# An antibody Fv against the CTXphi phage repressor RstR

Target, RstR: MKIKERLANQRKAINKTQAQMADEIGISLTSYKKYESGEGLPTMENLVKIADALEISIDELCGRWATDENQELMLRLKKIQQLDEEEQKAISMVLESMLIRHSTKSILNHGA

Starting Fv: VH: QVQLQESGPGLVKPSETLSLTCTVSGFSVSSSHLHWVRQAPGKGLEWLGVIYKKGNTEYNTPFTSRLTISVDTSKNQFSLKLSSVTAADTAVYYCARSSLMAFDHWGQGTLVTVSS VL: EIVLTQSPDFQSVTPKEKVTITCRASQSVDSFLHWYQQKPDQSPKLLIKHASTLESGIPSRFSGSGSGTDFTLTINSLEAEDAATYYCQQGFSLPWTFGQGTKLEIK

Predicted complex (target, then binder):
């Protein structure tokens, strides 16, 4: 599925108009319409703003997530919410550290 | 409650820089898209440019080389600088806030005359 | 850039009458056409946003209609306080542009 279709689908899923999206991310309406029509691609800066407005990750917006793995992790996160505050904080820190470690390994092949 | 108020010199000499400040109250400059619009005496309204809440700017084509819009979040102000002014730049200058592409609040306007 | 042409430029009107002002865009602006009222020595005031939505605090005698290129502002039963210059503005495409204005006077 192309980025233009993902943009439109994600926007409609949260009941926002194209004008609301453009207004929230701070670009012209015409520029935003070009992203959804495929006449233009967002810059990385604008893609981040779009992902933030949609409340999803860049990977999810671009279709780079594993759907079954995502569901399993979300179920585990729901169970983690039943733990006490100390347990939740500890698990969140471990999860975040492992995700950063994974991403850093991918990036360090280019710049470190 | 929401208010915008323009301030600055009413007289500017040709070739100099016109500098105006809009003081905002009732909302933060960092939460809104903020514009400058002008109106030459007895004439219509002309959009000059915008500073979006994220800090990026867009300028009307005739002004891209002369116009700078900037924000000062600590003072809750945004400003206009228009360089190399001529008599054609004589106008009432308005600051305005937009939401969903419409101007929902305007300052009172300030007359700037370009004269030697 | 999108040119907005208003009609008429000027109109002298009797109180209680219906007034119609038109705005024609040189290309489609969808519904991103807004109407403003400007009284002498005052700043513009938003009346109608997105072609037909009445701004909060504006009397119901004002209404807007249209989409695409042809838009209308209607004042049902004109009052003396409605003497002003009216502008349309498009927010569809940068640069944002205004119509040339329509001045209404009371007979």
């Amino acid at each position: 599925m192309k980025i233009k279709e993902r943009l439109a689908n994600q926007r409609k899923a949260i009941n926002k108009t194209q004008a609301q999206m453009a207004d929230e991310i701070g670009i012209s309406l015409t520029s935003y319409k070009k992203y959804e029509s495929g006449e233009g691609l967002p810059t990385m800066e604008n893609l981040v703003k779009i992902a933030d407005a949609l409340e999803i990750s860049i990977d999810e917006l671009c279709g780079r997530w594993a759907t079954d793995e995502n569901q399993e992790l979300m179920l585990r996160l729901k169970k983690i919410q039943q733990l006490d505050e100390e347990e939740q904080k500890a698990i969140s820190m471990v999860l975040e550290s492992m995700l950063i470690r994974h991403s850093t390994k991918s990036i360090l092949n280019h710049g470190a | 409650q929401v208010q915008l108020q323009e301030s600055g010199p009413g007289l500017v000499k040709p070739s100099e820089t016109l500098s105006l400040t809009c003081t905002v109250s009732g909302f933060s400059v960092s939460s809104s898209h903020l514009h400058w619009v002008r109106q030459a005496p007895g004439k219509g309204l002309e959009w000059l440019g915008v500073i979006y809440k994220k800090g990026n700017t867009e300028y009307n084509t005739p002004f891209t080389s002369r116009l700078t819009i900037s924000v000062d979040t600590s003072k809750n102000q945004f400003s206009l600088k228009l360089s190399s002014v001529t008599a054609a730049d004589t106008a009432v200058y308005y600051c305005a806030r937009s939401s969903l592409m419409a101007f929902d609040h305007w300052g009172q306007g300030t007359l700037v005359t370009v004269s030697s | 850039e999108i040119v907005l042409t208003q009609s008429p430029d000027f109109q002298s009107v009797t109180p209680k009458e219906k007034v119609t002002i038109t705005c024609r865009a040189s290309q489609s602006v969808d519904s991103f056409l807004h109407w403003y009222q400007q009284k002498p020595d005052q700043s513009p005031k938003l009346l109608i946003k997105h072609a037909s939505t009445l701004e909060s605090g504006i009397p119901s005698r004002f209404s807007g209609s249209g989409s695409g290129t042809d838009f209308t502002l209607t004042i049902n039963s004109l009052e003396a306080e409605d003497a002003a210059t009216y502008y349309c503005q498009q927010g569809f495409s940068l640069p944002w542009t205004f119509g040339q204005g329509t001045k209404l006077e009371i007979k």

H: and L: mark the antibody's heavy and light chains, and unprefixed residues belong to the target. Numbering is sequential along each chain, not by an antibody scheme. All structures and effects on binding here are computed predictions, not measurements.

The site centres on two target helices and the G26–S28 loop between them. The heavy chain covers the first helix, where H:H33 and the backbone of H:L100 hydrogen bond to D23, and extends across the loop to K49. The light chain mainly meets L29, T30 and K33 on the second helix. Each trial mutates the parent sequence, meaning the best design so far, and is compared with it.

## CDR-H2 and the surrounding loops

Q: Trial 1 combines H:N56F in CDR-H2 with L:F92N in CDR-L3. What happens?

A: The pair is predicted to be strongly deleterious. In the parent sequence, H:N56 hydrogen bonds to the G26 backbone, while L:F92 lies against L29 and K33 and bonds to T30 through its own backbone. The variant cannot be placed reliably on the target. Phenylalanine cannot make the G26 bond and asparagine offers little nonpolar surface, so either mutation could be responsible.

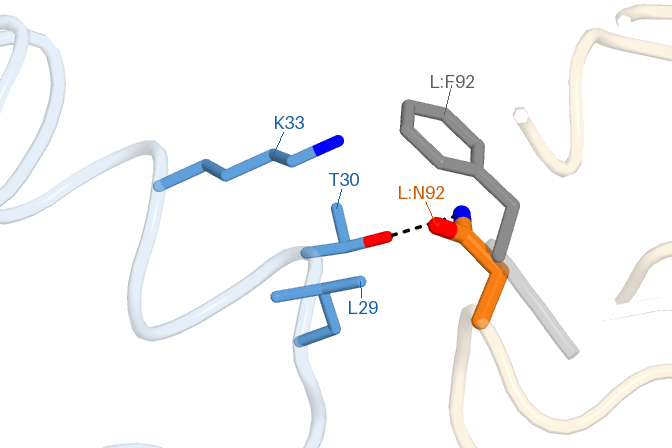
L:F92N beside target L29, T30 and K33, with the old side chain gray, the new one orange and target residues blue. The close-ups each come from a single predicted structure, whose polar contacts are dashed; the text follows the consensus of the predictions, so the two can differ.

Q: How do H:Y52N and H:K53G, neighbours in CDR-H2, fare in trial 2?

A: This variant is predicted to bind far more weakly. H:Y52 rests on G26 and I27, and H:K53 on E24, but their replacements yield no dependable pose. Shrinking both side chains probably strips away that packing, and glycine may also loosen the CDR.

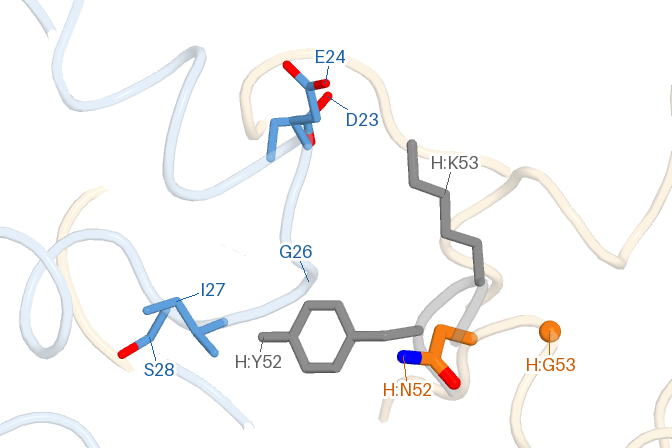
H:Y52N and H:K53G overlaid on the parent pose, near target E24, G26 and I27.

Q: What follows from H:Y52R with the CDR-L3 mutation L:L94V in trial 3?

A: Together they are predicted to be very harmful. The original residues both touch the target loop, H:Y52 at G26 and I27 and L:L94 at S28. The new contacts are uncertain, but flexible, charged arginine may substitute poorly for a flat ring, and valine may fall short of S28.

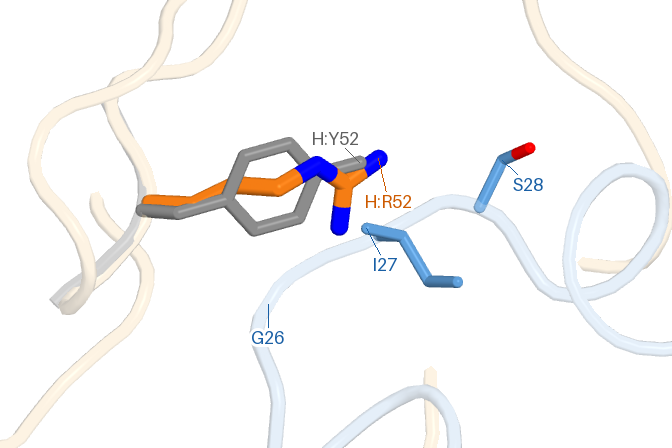
H:Y52R overlaid on the parent pose, beside target G26, I27 and S28.

Q: Trial 4 makes H:L100F in CDR-H3 and L:T53L in CDR-L2. What is the effect?

A: Much weaker binding is predicted, with no trustworthy pose. H:L100 nestles among A19, Q20 and D23, whereas L:T53 has no consistent target contact. Crowding of the helix by the larger ring is therefore the likelier cause, though the trial does not isolate it.

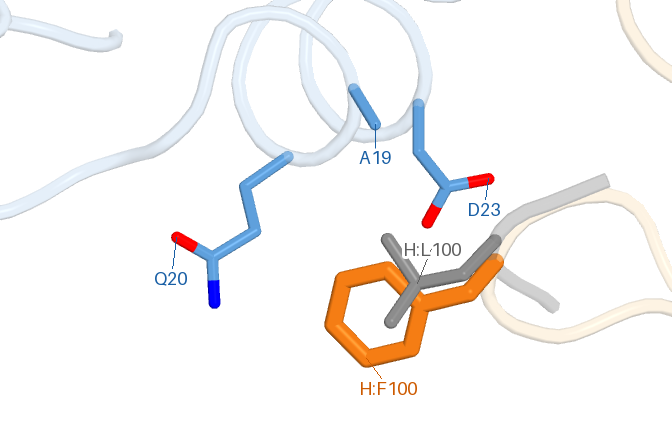
H:L100F with target A19, Q20 and D23.

Q: What does trial 5 give, pairing H:Y52N with L:D30Q in CDR-L1?

A: The combination is predicted to be severely deleterious, so the starting Fv remains the parent sequence. It removes the ring over G26 and I27, along with the charge that lets L:D30 form a salt bridge with K33. No clear binding arrangement emerges, and both losses may contribute.

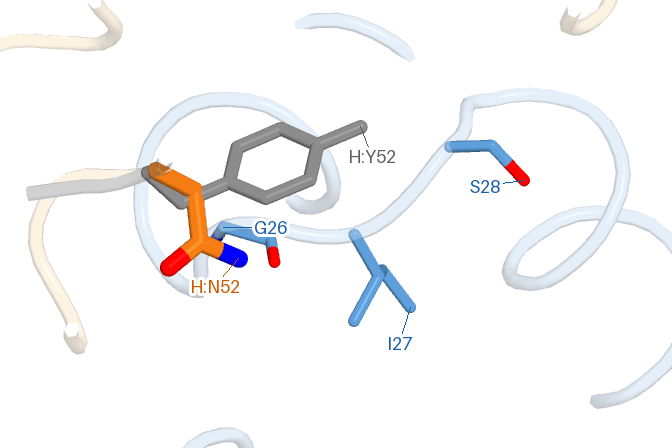
H:Y52N superimposed on the parent pose, with target G26, I27 and S28.

## The light chain at target L29, T30 and K33

Q: Trial 6 introduces L:D30E and L:F92Y. How does it compare?

A: The pair is predicted to be beneficial, and both mutations enter the parent sequence. L:E30 keeps the salt bridge with K33. L:Y92 still covers L29 and K33, and now packs against T30 in place of the backbone hydrogen bond. Retaining an acid and an aromatic ring while extending their reach may improve the fit, but their separate shares are unknown.

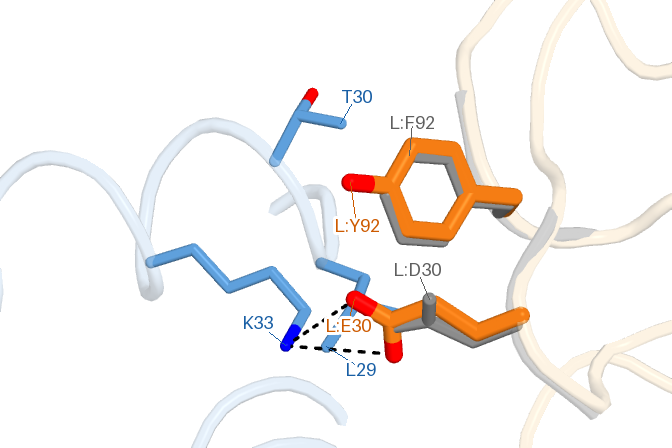
L:F92Y and L:D30E with target L29, T30 and K33.

Q: What happens with L:F32E in CDR-L1 and the reversion L:Y92F in trial 7?

A: The variant is predicted to bind much more weakly. L:F32 normally lies on A19 and L29, and L:Y92 on L29, T30 and K33, but the mutant's placement is unresolved. Since the starting Fv accommodates L:F92, suspicion falls mainly on putting a charged glutamate against nonpolar A19 and L29.

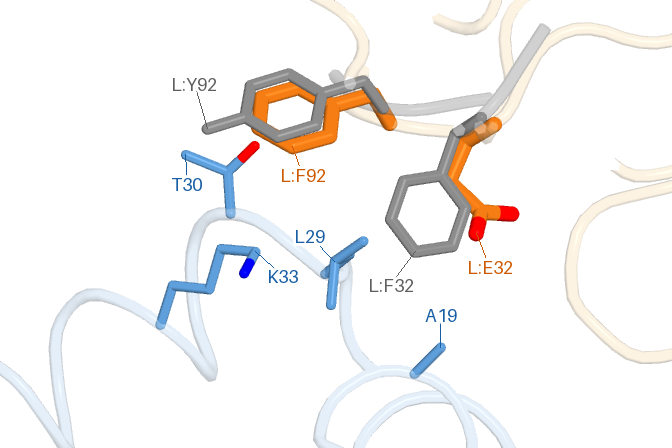
L:Y92F and L:F32E with target A19, L29, T30 and K33.

Q: Trial 8 couples H:S99T in CDR-H3 with L:Y92L. What results?

A: These mutations are predicted to be harmful. H:T99 only grazes D23, as the serine does. L:L92 retains L29 and K33 and trades packing on T30 for a backbone hydrogen bond, while H:M101 picks up A22 and D23. The contacts do not readily explain the decline, although a ring may fit this surface better than a branched chain.

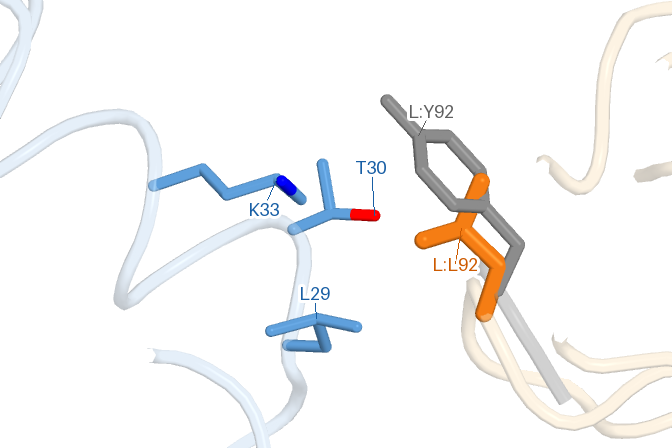
L:Y92L with target L29, T30 and K33.

## The target's G26–S28 loop and its flanks

Q: How do H:K54Y in CDR-H2 and L:S93D in CDR-L3 perform in trial 9?

A: This design is predicted to bind more tightly and becomes the parent sequence. Where H:K54 touches only K49, H:Y54 also reaches I25. L:D93 turns a glancing contact with T30 into packing and a hydrogen bond, and H:Y52 gains a bond to the S28 backbone. Either mutation could help: one adds nonpolar surface and removes a positive charge beside K49, while the other supplies a hydrogen bond acceptor.

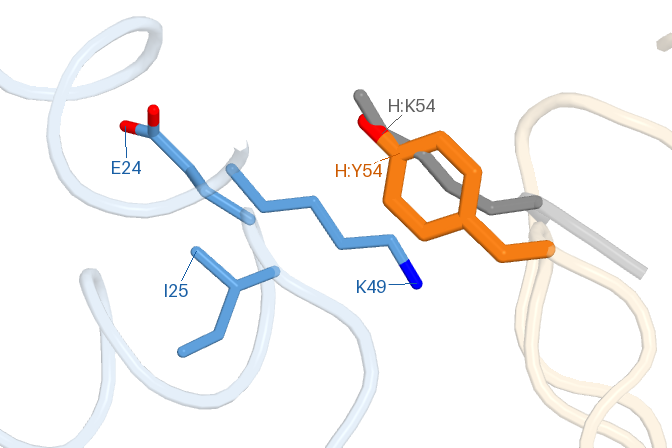
H:K54Y with target E24, I25 and K49.

Q: Trial 10 makes H:H33K in CDR-H1 together with H:Y54V. What is the outcome?

A: The change is predicted to be highly deleterious. H:H33 sits against D23 and hydrogen bonds to its backbone, and H:Y54 spans I25 and K49. The variant has no convincing pose. Although lysine complements the charge of D23, it may not reproduce the histidine's geometry, and valine may be too short to replace tyrosine.

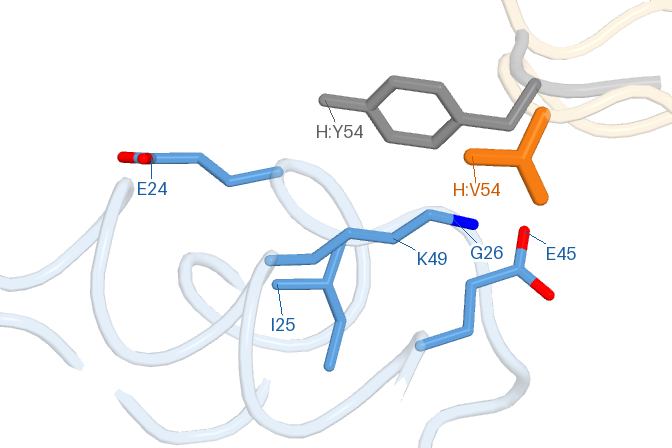
H:Y54V overlaid on the parent pose, near target I25, E45 and K49.

Q: What do L:F32L and L:L94N do in trial 11?

A: They are predicted to weaken binding. L:L32 holds A19 but loses L29, and L:N94 no longer stays in contact with S28. The heavy chain also gives up contacts: H:Y52 with the S28 backbone, H:K53 with E24 and H:M101 with A19. This suggests that light-chain packing helps seat the whole Fv.

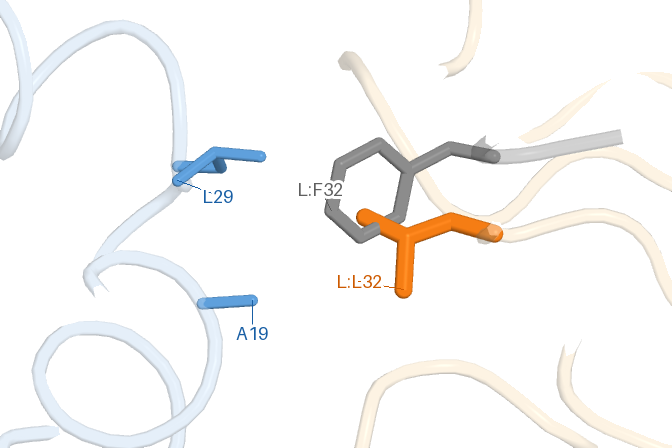
L:F32L with target A19 and L29.

Q: Trial 12 combines H:Y52I and H:Y54V. How does the Fv respond?

A: It is predicted to bind far more weakly. H:Y52 covers G26 and I27 and bonds to the S28 backbone, while H:Y54 covers I25 and K49. With both replaced, the Fv finds no reliable position. Hydrophobicity alone seems insufficient, perhaps because these branched side chains lack the breadth of rings.

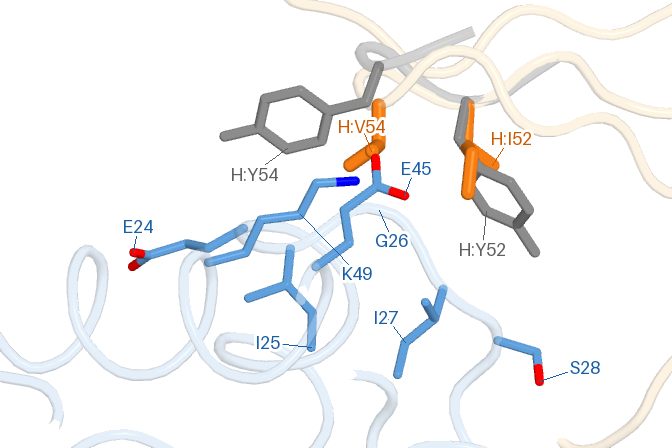
H:Y52I and H:Y54V overlaid on the parent pose, with target I25, G26, I27, S28 and K49.

Q: What comes of H:K53Y and L:F32Y in trial 13?

A: The pair is predicted to be very harmful. Yet H:Y53, like the lysine, touches E24 and hydrogen bonds to its backbone, and L:Y32 keeps A19 and L29, so the contacts leave the result unexplained. Losing a positive charge near E24, or bringing a hydroxyl to a nonpolar patch, are possible causes.

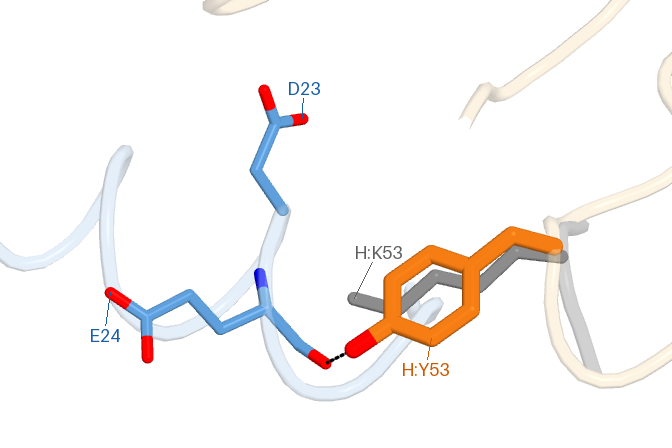
H:K53Y with target D23 and E24.

Q: Trial 14 introduces H:Y54S and L:L94H. What is their effect?

A: They are predicted to be strongly deleterious. H:S54 leaves I25 and K49 and hydrogen bonds to the G26 backbone, while H:N56 loses its own bond there. L:H94 touches S28 as leucine does. The missing ring at H:54 is a plausible cause, though histidine may carry its own cost.

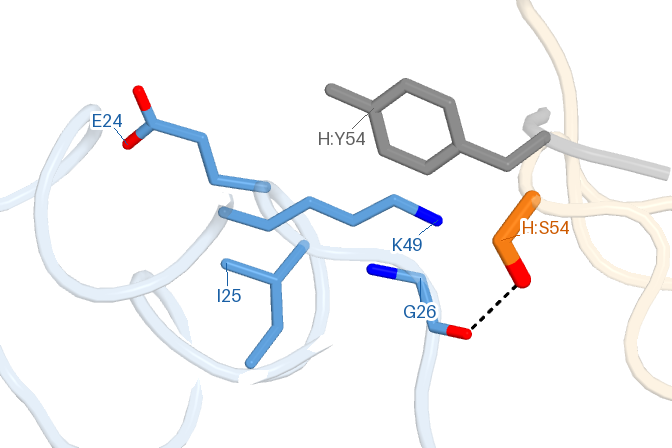
H:Y54S with target E24, I25, G26 and K49.

Q: How do H:Y54F and H:N56L fare in trial 15?

A: They are predicted to be helpful, and both are kept. H:F54 preserves packing on I25 and K49, suggesting that the hydroxyl is dispensable. H:L56 exchanges the G26 hydrogen bond for contact with I27, and H:Y52 loses its bond to S28. Added nonpolar packing may outweigh those bonds. This also suggests that trial 1 reflects the bulk of H:F56 or the effect of L:F92N more than the lost G26 bond.

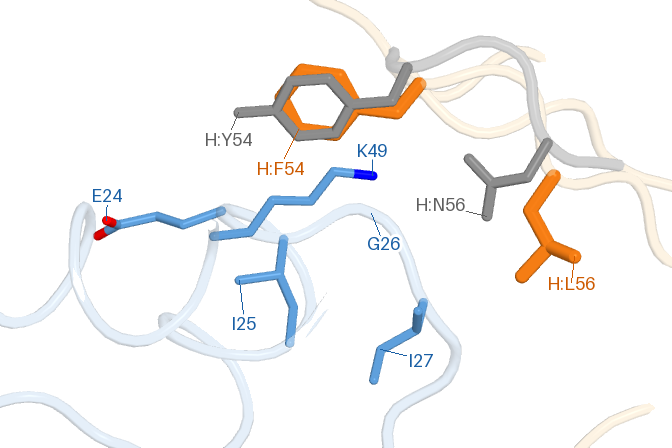
H:Y54F and H:N56L with target I25, G26, I27 and K49.

## The whole interface

The best design comes from trial 15 and is predicted to bind far more tightly than the starting Fv, with a confidently modelled interface. It carries H:K54F, H:N56L, L:D30E, L:F92Y and L:S93D.

Its sequence: VH: QVQLQESGPGLVKPSETLSLTCTVSGFSVSSSHLHWVRQAPGKGLEWLGVIYKFGLTEYNTPFTSRLTISVDTSKNQFSLKLSSVTAADTAVYYCARSSLMAFDHWGQGTLVTVSS VL: EIVLTQSPDFQSVTPKEKVTITCRASQSVESFLHWYQQKPDQSPKLLIKHASTLESGIPSRFSGSGSGTDFTLTINSLEAEDAATYYCQQGYDLPWTFGQGTKLEIK

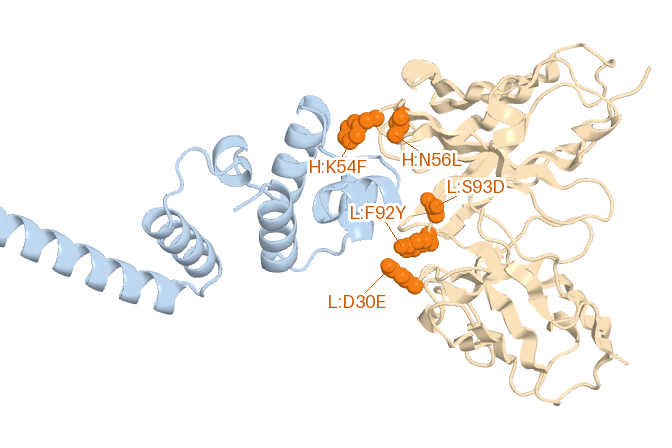
The final complex, with the target pale blue, the Fv pale orange and side chains that differ from the start as orange spheres.

Because every trial pairs mutations, preferences at single positions are inferences. On the target's first helix, the predictions favor keeping H:H33 and H:L100 against D23, H:K53 beside E24, and nonpolar H:M101 and L:F32 across A19 and L29. Around the target loop, they favor tyrosine at H:52, an aromatic ring at H:54 for I25 and K49, and leucines at H:56 and L:94 for I27 and S28. On the second helix, they favor an acid at L:30 for K33, tyrosine at L:92 over L29 and K33, and aspartate at L:93 for T30.

They argue against replacing the rings at H:52, H:54 and L:92 with smaller side chains, making L:32 smaller or more polar, enlarging H:100, or removing the positive charge at H:53. Overall, the predictions favor broad aromatic and nonpolar packing, flanked by charges that complement the target's.